Student: The target is a Pseudomonas type III secretion needle protein co-chaperone of the EscE/YscE/SsaE family.

Target sequence: MPIDAITAMAHARANLRHISEAKDSSQLNRLKTGAIGYNQSLLLSGAINQDQLSELSSELEAACQSWIALHP

Starting minibinder: SLEEAKKYFRKFQKILAEDKELAKLLIKAVENMDDEKEAERLVDELVKKLKKEARKRGISEKGIKIMERIGRKYIDGVLLVFAEYVLSQ

Backbone model:
């Protein structure tokens, strides 16, 4: 049985909060890649569906763009 | 295909939930993720033992190659999702 979607989405969103704490673009890229992999693995495990993956992907992109805007 | 990837991901989740030694190695690898050299060593050991057990359970070479490809792309995410699954059982 996969873990429940509420728990899975909460864990995925915790990864997003770490994006704002990146020290440089290298760490930002590493955190982004990690989040992409985690979210894809949640999909493969059946814990989330495609719509939830799309939502997390949009949130991740927004978090990364916010970081970039703050670190010219 | 995505459906094949989901099928084999879940088969490997089952192996990890049922094999206590593999589960311990998985948890140890996750616990050491921030030590790059130790994590690489533990993951290499986990991968070798997991493939051996998968073959014993009759998982095809196709399935093993699919899971290897997923792990190569997403290793940290896969480890975390597997660990969360195992600990929730």
């Amino acid at each position: 049985m996969p873990i429940d979607a509420i728990t899975a989405m909460a864990h995925a969103r915790a990864n997003l909060r770490h994006i704002s704490e990146a020290k440089d673009s290298s760490q930002l890229n590493r955190l982004k890649t990690g989040a992409i992999g985690y979210n894809q693995s949640l999909l493969l495990s059946g814990a989330i569906n495609q719509d939830q993956l799309s939502e997390l992907s949009s949130e991740l992109e927004a978090a990364c763009q916010s970081w970039i805007a703050l670190h010219p | 295909s995505l459906e094949e990837a989901k099928k084999y991901f879940r088969k490997f989740q089952k192996i990890l939930a049922e094999d206590k030694e593999l589960a311990k190695l998985l948890i140890k690898a996750v616990e050491n993720m921030d030590d790059e050299k130790e994590a690489e060593r533990l993951v290499d050991e986990l991968v070798k033992k997991l493939k051996k057990e998968a073959r014993k359970r009759g998982i095809s070479e196709k399935g093993i190659k699919i899971m290897e490809r997923i792990g190569r792309k997403y290793i940290d995410g896969v480890l975390l999702v597997f660990a969360e699954y195992v600990l929730s059982q």

Everything said here about structures and binding comes from computational prediction, not measurement.

Assume Y85→Q is introduced in the binder's fourth helix, where Y85 rests against target M1 and P2 and hydrogen-bonds to the M1 backbone. Is binding predicted to drop?

Tutor: Yes, sharply, and no reliable bound arrangement emerges. Glutamine can still form hydrogen bonds, so the missing ingredient is probably the broad ring that covers the start of the target chain. Y85 stays.

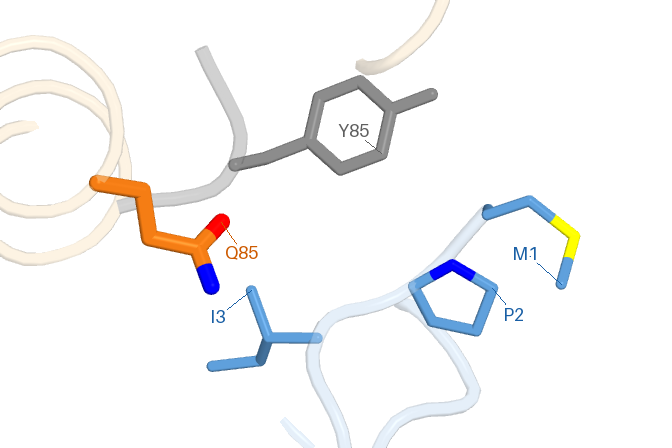
Y85→Q overlaid on the earlier pose near target M1, P2 and I3, with the old side chain gray, the new one orange and target residues blue. In every panel, a dashed line is a polar contact in that particular model; the text goes by what most predictions agree on, which may be fewer bonds.

Student: Binder A5, in the first helix, grazes target L44, while L80, in the fourth, leans on target Y38. Are A5→Q and L80→R together favourable or unfavourable?

Tutor: Favourable, by prediction, and this becomes the best design so far. R80 keeps the Y38 contact and adds a hydrogen bond to target N15. Q5 only brushes target Q40 and L44, and binder R10 gains a bond to the L44 backbone. Arginine plausibly suits the site by combining a greasy stem with a polar tip, though either replacement could contribute.

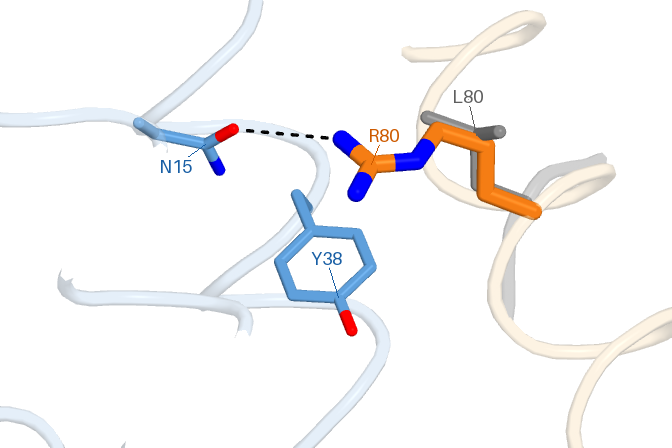
L80→R with target N15 and Y38.

Student: Binder E84 lies against target H11 and Y38 and hydrogen-bonds to both; Q89, at the binder's tail, bonds to the target M1 backbone. Is E84→D with Q89→E likely to be harmful?

Tutor: Yes, very harmful in the prediction, so neither is kept. E89 retains the M1 bond and binder S88 adds one, but D84 keeps only its bond to Y38. Aspartate may be too short to reach H11, although the added charge at 89 could also matter.

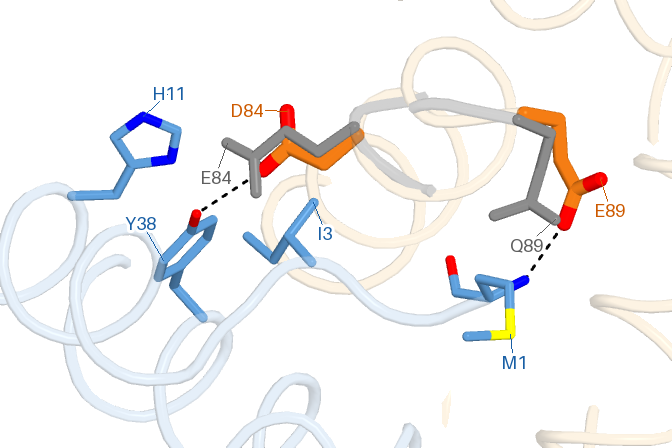
E84→D and Q89→E with target M1, I3, H11 and Y38.

Student: In the binder's first helix, F9 covers target S41, L44 and S45; in its fourth, V81 nestles against target Y38, S41 and L42. Are F9→M and V81→S tolerated without loss of affinity?

Tutor: No, predicted affinity falls steeply, and the binder's placement becomes uncertain. Losing a rigid ring while putting a hydroxyl into a largely greasy site probably weakens the central packing, but I cannot divide the blame.

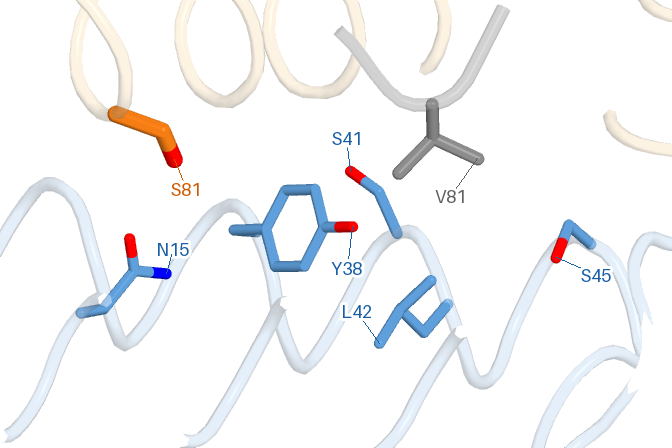
V81→S overlaid on the earlier pose near target Y38, S41 and L42.

Student: Suppose we make R80→Y and V81→M, where binder R80 touches target N15 and Y38, and V81 meets Y38, S41 and L42. Is binding predicted to drop?

Tutor: Yes, by a lot, with no dependable model of the complex. Tyrosine may be unable to reproduce arginine's bond to N15, and methionine may crowd the space valine fills. Both old residues stay.

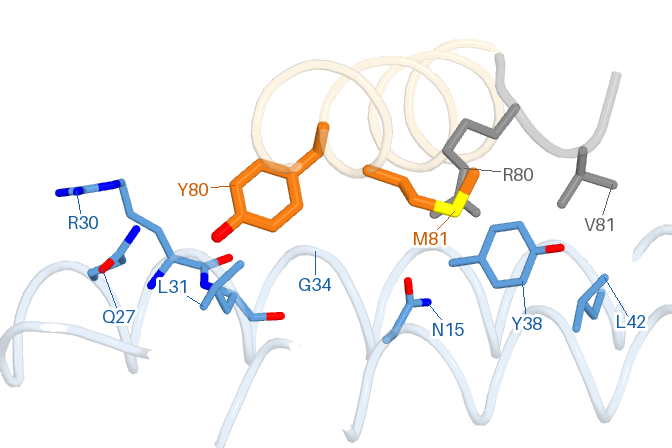
R80→Y and V81→M overlaid on the earlier pose near target N15, Y38 and L42.

Student: Binder Q13, in the first helix, sits against target S45. Is Q13→M favourable or unfavourable?

Tutor: It is predicted to be favourable, and joins the best design so far. M13 still touches S45, while binder Q89 loses its bond to target M1. The glutamine was packing without a hydrogen bond to the target, so a nonpolar side chain of similar length may do that job at a lower cost in shed water.

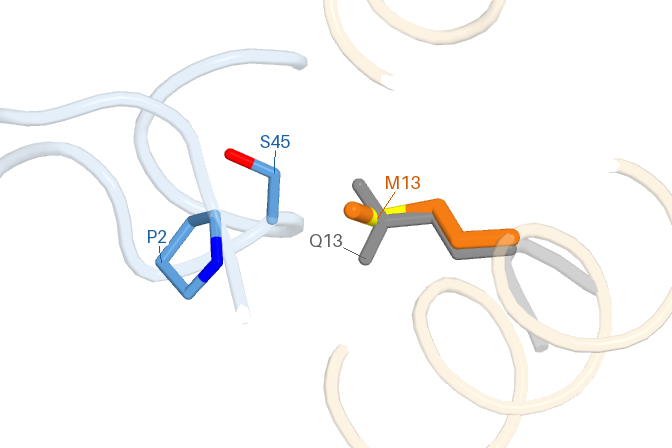
Q13→M with target P2 and S45.

Student: Binder Y74, in the fourth helix, lies over target G37 and Q40. Is Y74→F likely to be harmful?

Tutor: Yes, the predicted harm is large, and no trustworthy bound position remains. Only a hydroxyl is removed, and it has no evident hydrogen bond to the target, so the contacts do not explain this. Y74 stays.

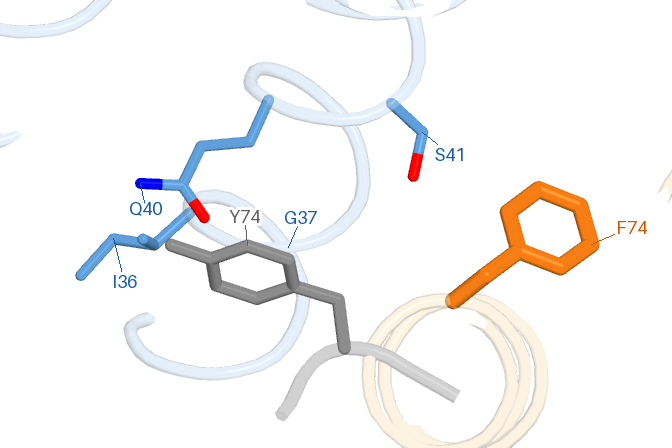
Y74→F with target I36, G37, Q40 and S41.

Student: Binder V78 has a backbone hydrogen bond to target S41, and E84 bonds to target H11 and Y38. Are V78→L and E84→S tolerated?

Tutor: No, much of the predicted affinity is lost, and the complex is poorly defined. Serine is probably too short to bridge H11 and Y38. Leucine has the same backbone as valine, but its bulk might shift the close approach to S41.

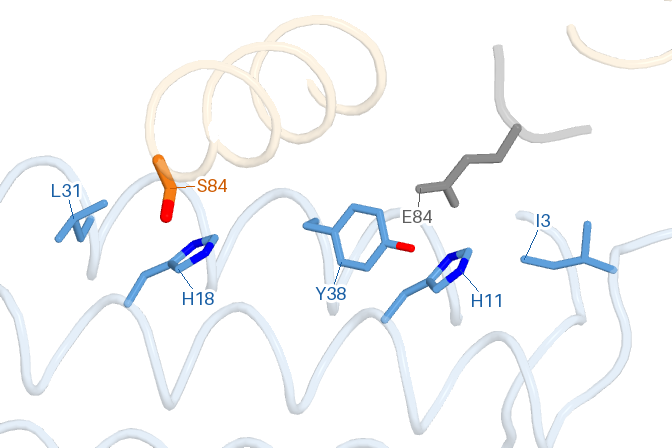
E84→S overlaid on the earlier pose near target I3, H11 and Y38.

Student: Assume K6→R is introduced in the binder's first helix, where K6 rests on target L44. Is binding predicted to drop?

Tutor: Yes, it is predicted to drop, so K6 stays. R6 still touches L44, but binder R10 loses its bond to the L44 backbone and its contact with target S45. The larger charged tip may disturb R10, one helical turn away.

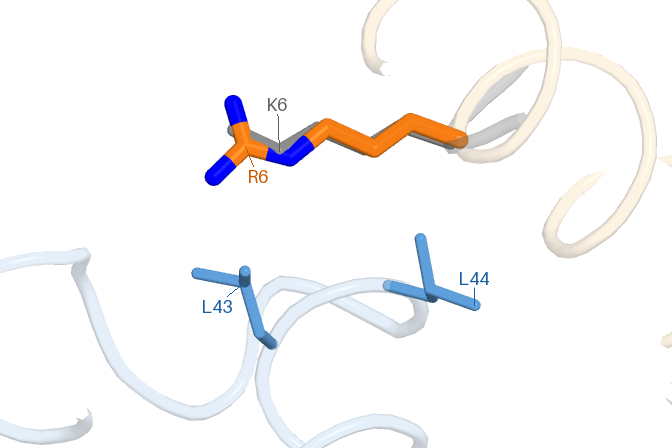
K6→R with target L43 and L44.

Student: Binder G77, in the fourth helix, lightly touches target G37, Y38 and S41, while E84 engages H11 and Y38. Are G77→L and E84→F favourable or unfavourable?

Tutor: Strongly unfavourable in the prediction, with no convincing docked arrangement. Phenylalanine cannot supply glutamate's hydrogen bonds, and leucine may wedge apart helices that glycine lets approach closely. Either could be enough.

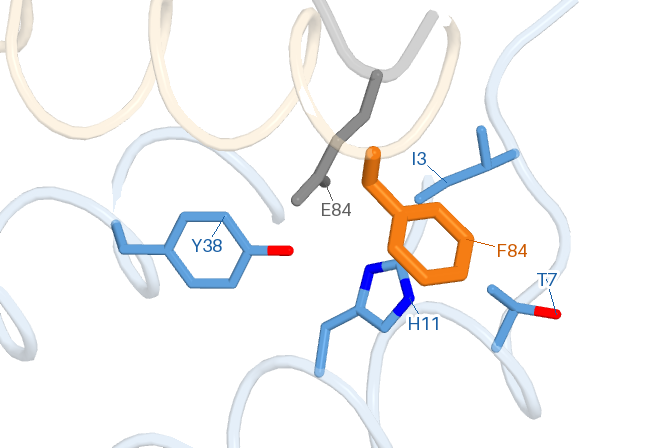
E84→F overlaid on the earlier pose near target I3, H11 and Y38.

Student: Binder L16, in the first helix, and V47, in the third, make no lasting contact with the target. Is L16→A with V47→G likely to be harmful?

Tutor: No, the pair is predicted to be beneficial, and both enter the best design so far. Neither new residue reaches the target, but binder Y85 regains its bond to the M1 backbone, which had lapsed along the way. Smaller side chains might let the binder's helices settle differently, though the contacts cannot establish that.

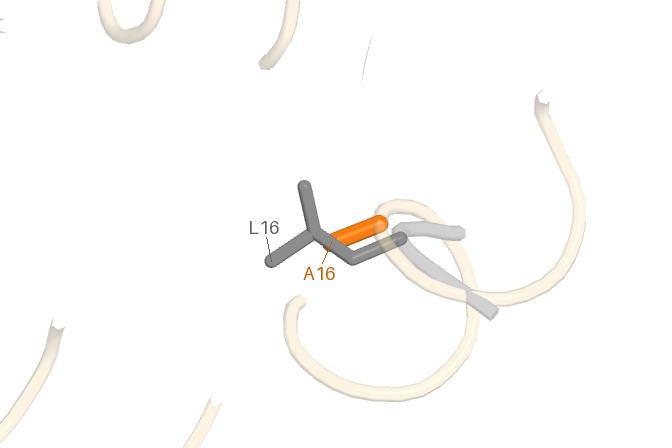
L16→A, with no target residue close enough to draw.

Student: Binder L22, in the second helix, has no regular target contact, and Y74 covers target G37 and Q40. Are L22→A and Y74→F tolerated together?

Tutor: No, the predicted loss is large, and again the binder finds no reliable position. Y74→F does this alone, so we learn little about L22→A beyond its failure to compensate.

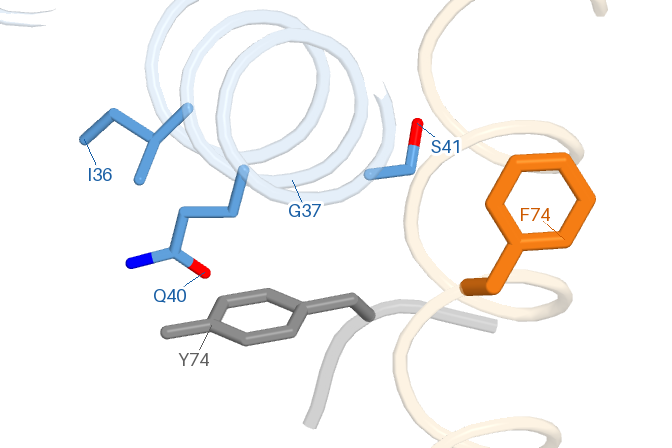
Y74→F with target I36, G37, Q40 and S41.

Student: Suppose we make F9→M and R80→E. Binder F9 touches target S41, L44 and S45, and R80 touches Y38 and bonds to N15. Is binding predicted to drop?

Tutor: Yes, substantially. M9 keeps the same neighbours and E80 still lies against Y38, but the N15 bond disappears, as does binder R10's bond to target L44. Glutamate may lack the reach or hydrogen-bond donors needed there, and methionine may pack less firmly than a ring.

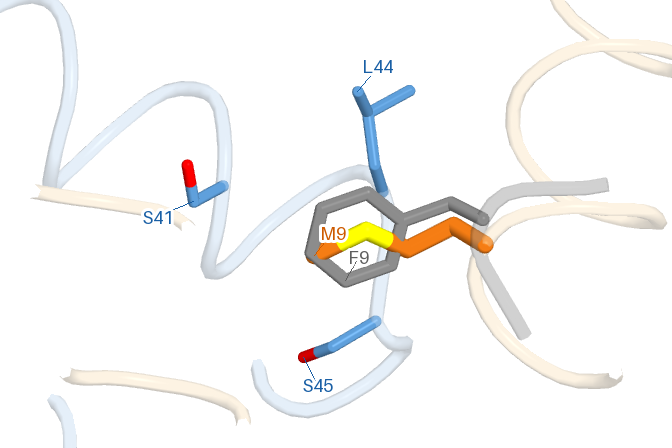
F9→M with target S41, L44 and S45.

Student: Binder K20, in the second helix, and K65, in the fourth, have no persistent target contacts. Are K20→E and K65→R favourable or unfavourable?

Tutor: Neither; the prediction looks neutral, and they are not carried forward. Both stay clear of the target, which probably explains why even a charge reversal matters little.

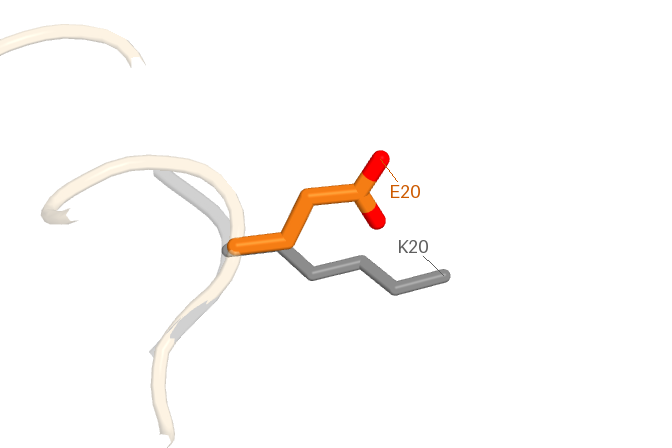
K20→E, with no target residue close enough to draw.

Student: In the binder's fourth helix, I70 presses on target L44, and V81 on Y38, S41 and L42. Is I70→V with V81→A likely to be harmful?

Tutor: Yes, severely so in the prediction. V70 only skims L44, and A81 keeps just Y38. Binder Y74 picks up target I36, but the bonds from binder V78 to S41 and Y85 to M1 vanish. Trimming both side chains probably leaves gaps that loosen the whole helix's fit.

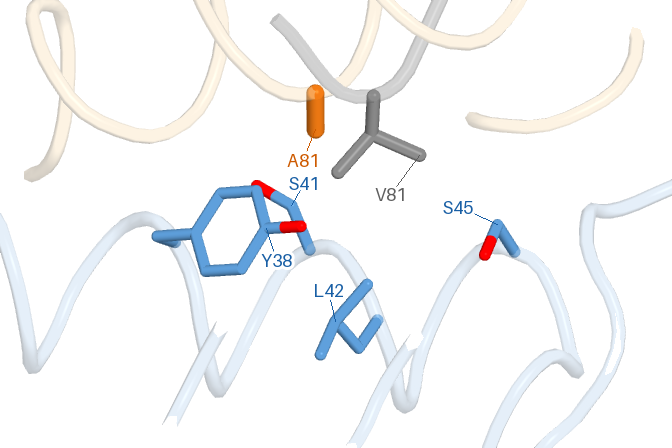
V81→A with target Y38, S41, L42 and S45.

Student: Back to binder K6, against target L44. Is K6→M tolerated without loss of affinity?

Tutor: Yes, predicted affinity is about unchanged, though K6 stays. M6 also packs against L44, suggesting that a slender chain matters more here than charge. Binder R10 again loses its bond to L44, so that loss alone probably does not explain the K6→R result.

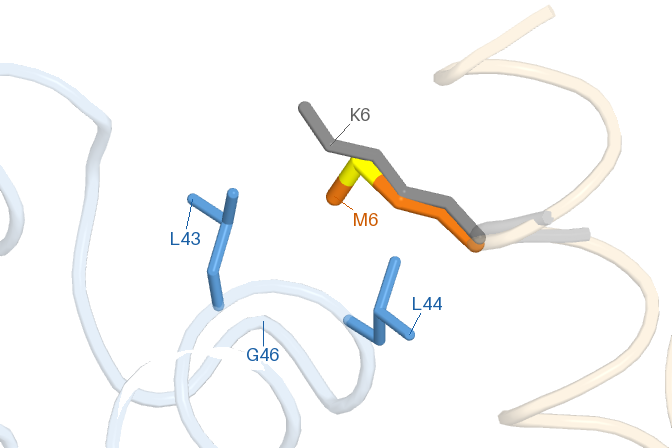
K6→M with target L43, L44 and G46.

Student: Assume D76→H is introduced. Binder D76 is in the fourth helix but has no stable target contact. Is binding predicted to drop?

Tutor: No, it is predicted to stay about level, and the replacement is not adopted. H76 does not engage the target either; this position probably points away from the helix's binding face.

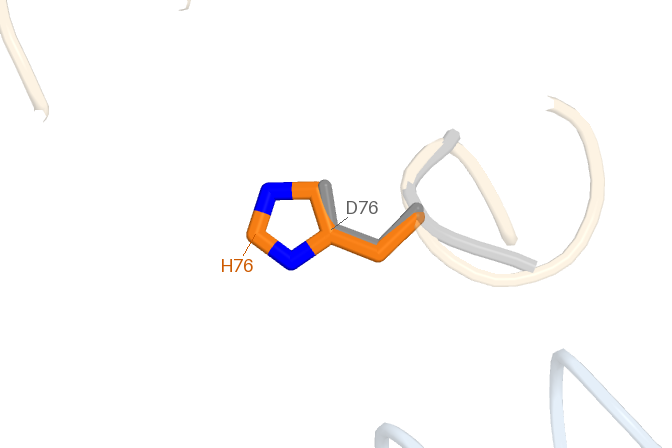
D76→H, with no target residue close enough to draw.

Student: What about F9→N with V81→I, at the binder positions touching target S41, L44 and S45, and Y38, S41 and L42, respectively: favourable or unfavourable?

Tutor: Markedly unfavourable, as modelled. N9 touches only L44, while I81 keeps valine's partners. Binder R10 loses its L44 bond, and E84 loses its bond to target H11 and its packing against Y38. Asparagine probably covers too little surface, and isoleucine's extra bulk may nudge E84.

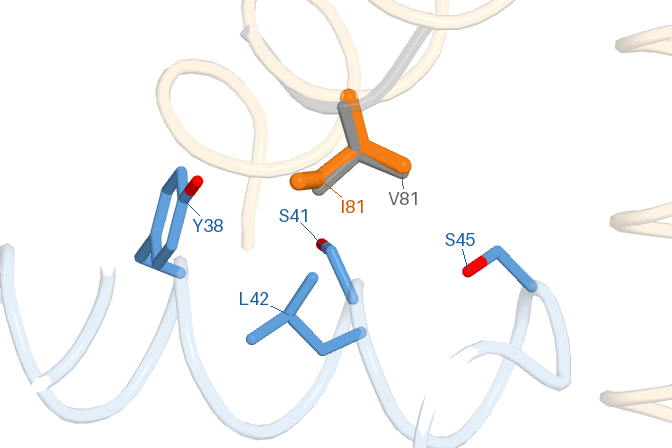
V81→I with target Y38, S41, L42 and S45.

Student: Binder Y74 lies on target G37 and Q40; E84 now touches target I3 as well as bonding to H11 and Y38. Is Y74→G with E84→R likely to be harmful?

Tutor: Yes, the predicted damage is large. G74 no longer holds any contact. R84 bonds to H11 and Y38 but stops packing against I3 and Y38, and binder Y85 loses its M1 bond. Lost packing is a plausible cause, with both positions under suspicion.

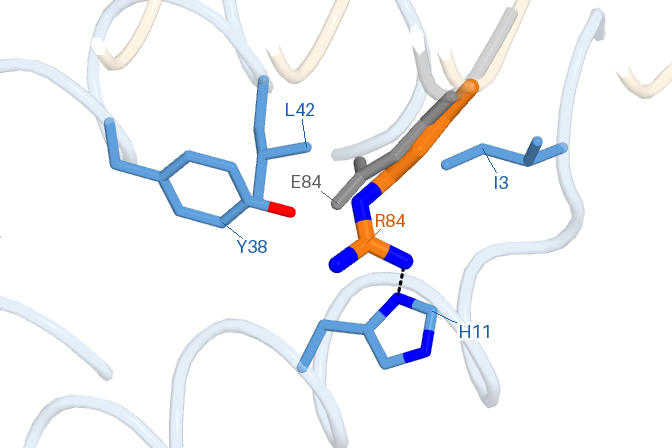
E84→R with target I3, H11, Y38 and L42.

Student: Which design is best overall?

Tutor: The one carrying A5→Q, L80→R, Q13→M, L16→A and V47→G. It is predicted to bind far better than the start, with a confidently modelled interface.

Its sequence is: SLEEQKKYFRKFMKIAAEDKELAKLLIKAVENMDDEKEAERLVDELGKKLKKEARKRGISEKGIKIMERIGRKYIDGVLRVFAEYVLSQ

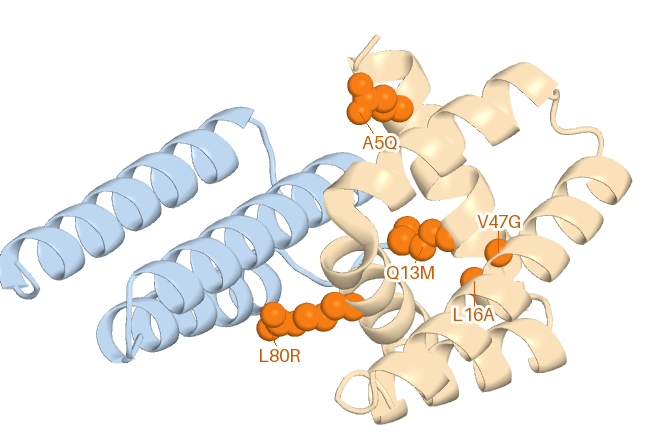
The final complex, with the target pale blue, the binder pale orange and side chains that differ from the start as orange spheres.

Student: What does this target want from a binder?

Tutor: The predictions favour close packing along the target helix from G37 to S45. The binder supplies a ring at F9, compact V81, I70 against L44, tyrosine specifically at 74, and methionine at 13. Binder G77 leaves room for a close approach, and V78's backbone bonds to target S41. Position 6 accepts slender lysine or methionine, beside R10, which reaches target L44 and S45.

Around that core, they favour long polar side chains that both pack and hydrogen-bond: binder R80 for target N15 and Y38, and E84 for H11 and Y38. Binder Y85 covers target M1 and P2.

They argue against Y74→F, Y85→Q and K6→R, each harmful alone in the models. They also discourage shrinking or enlarging V81, or replacing F9, R80 or E84, although that evidence comes entirely from paired replacements.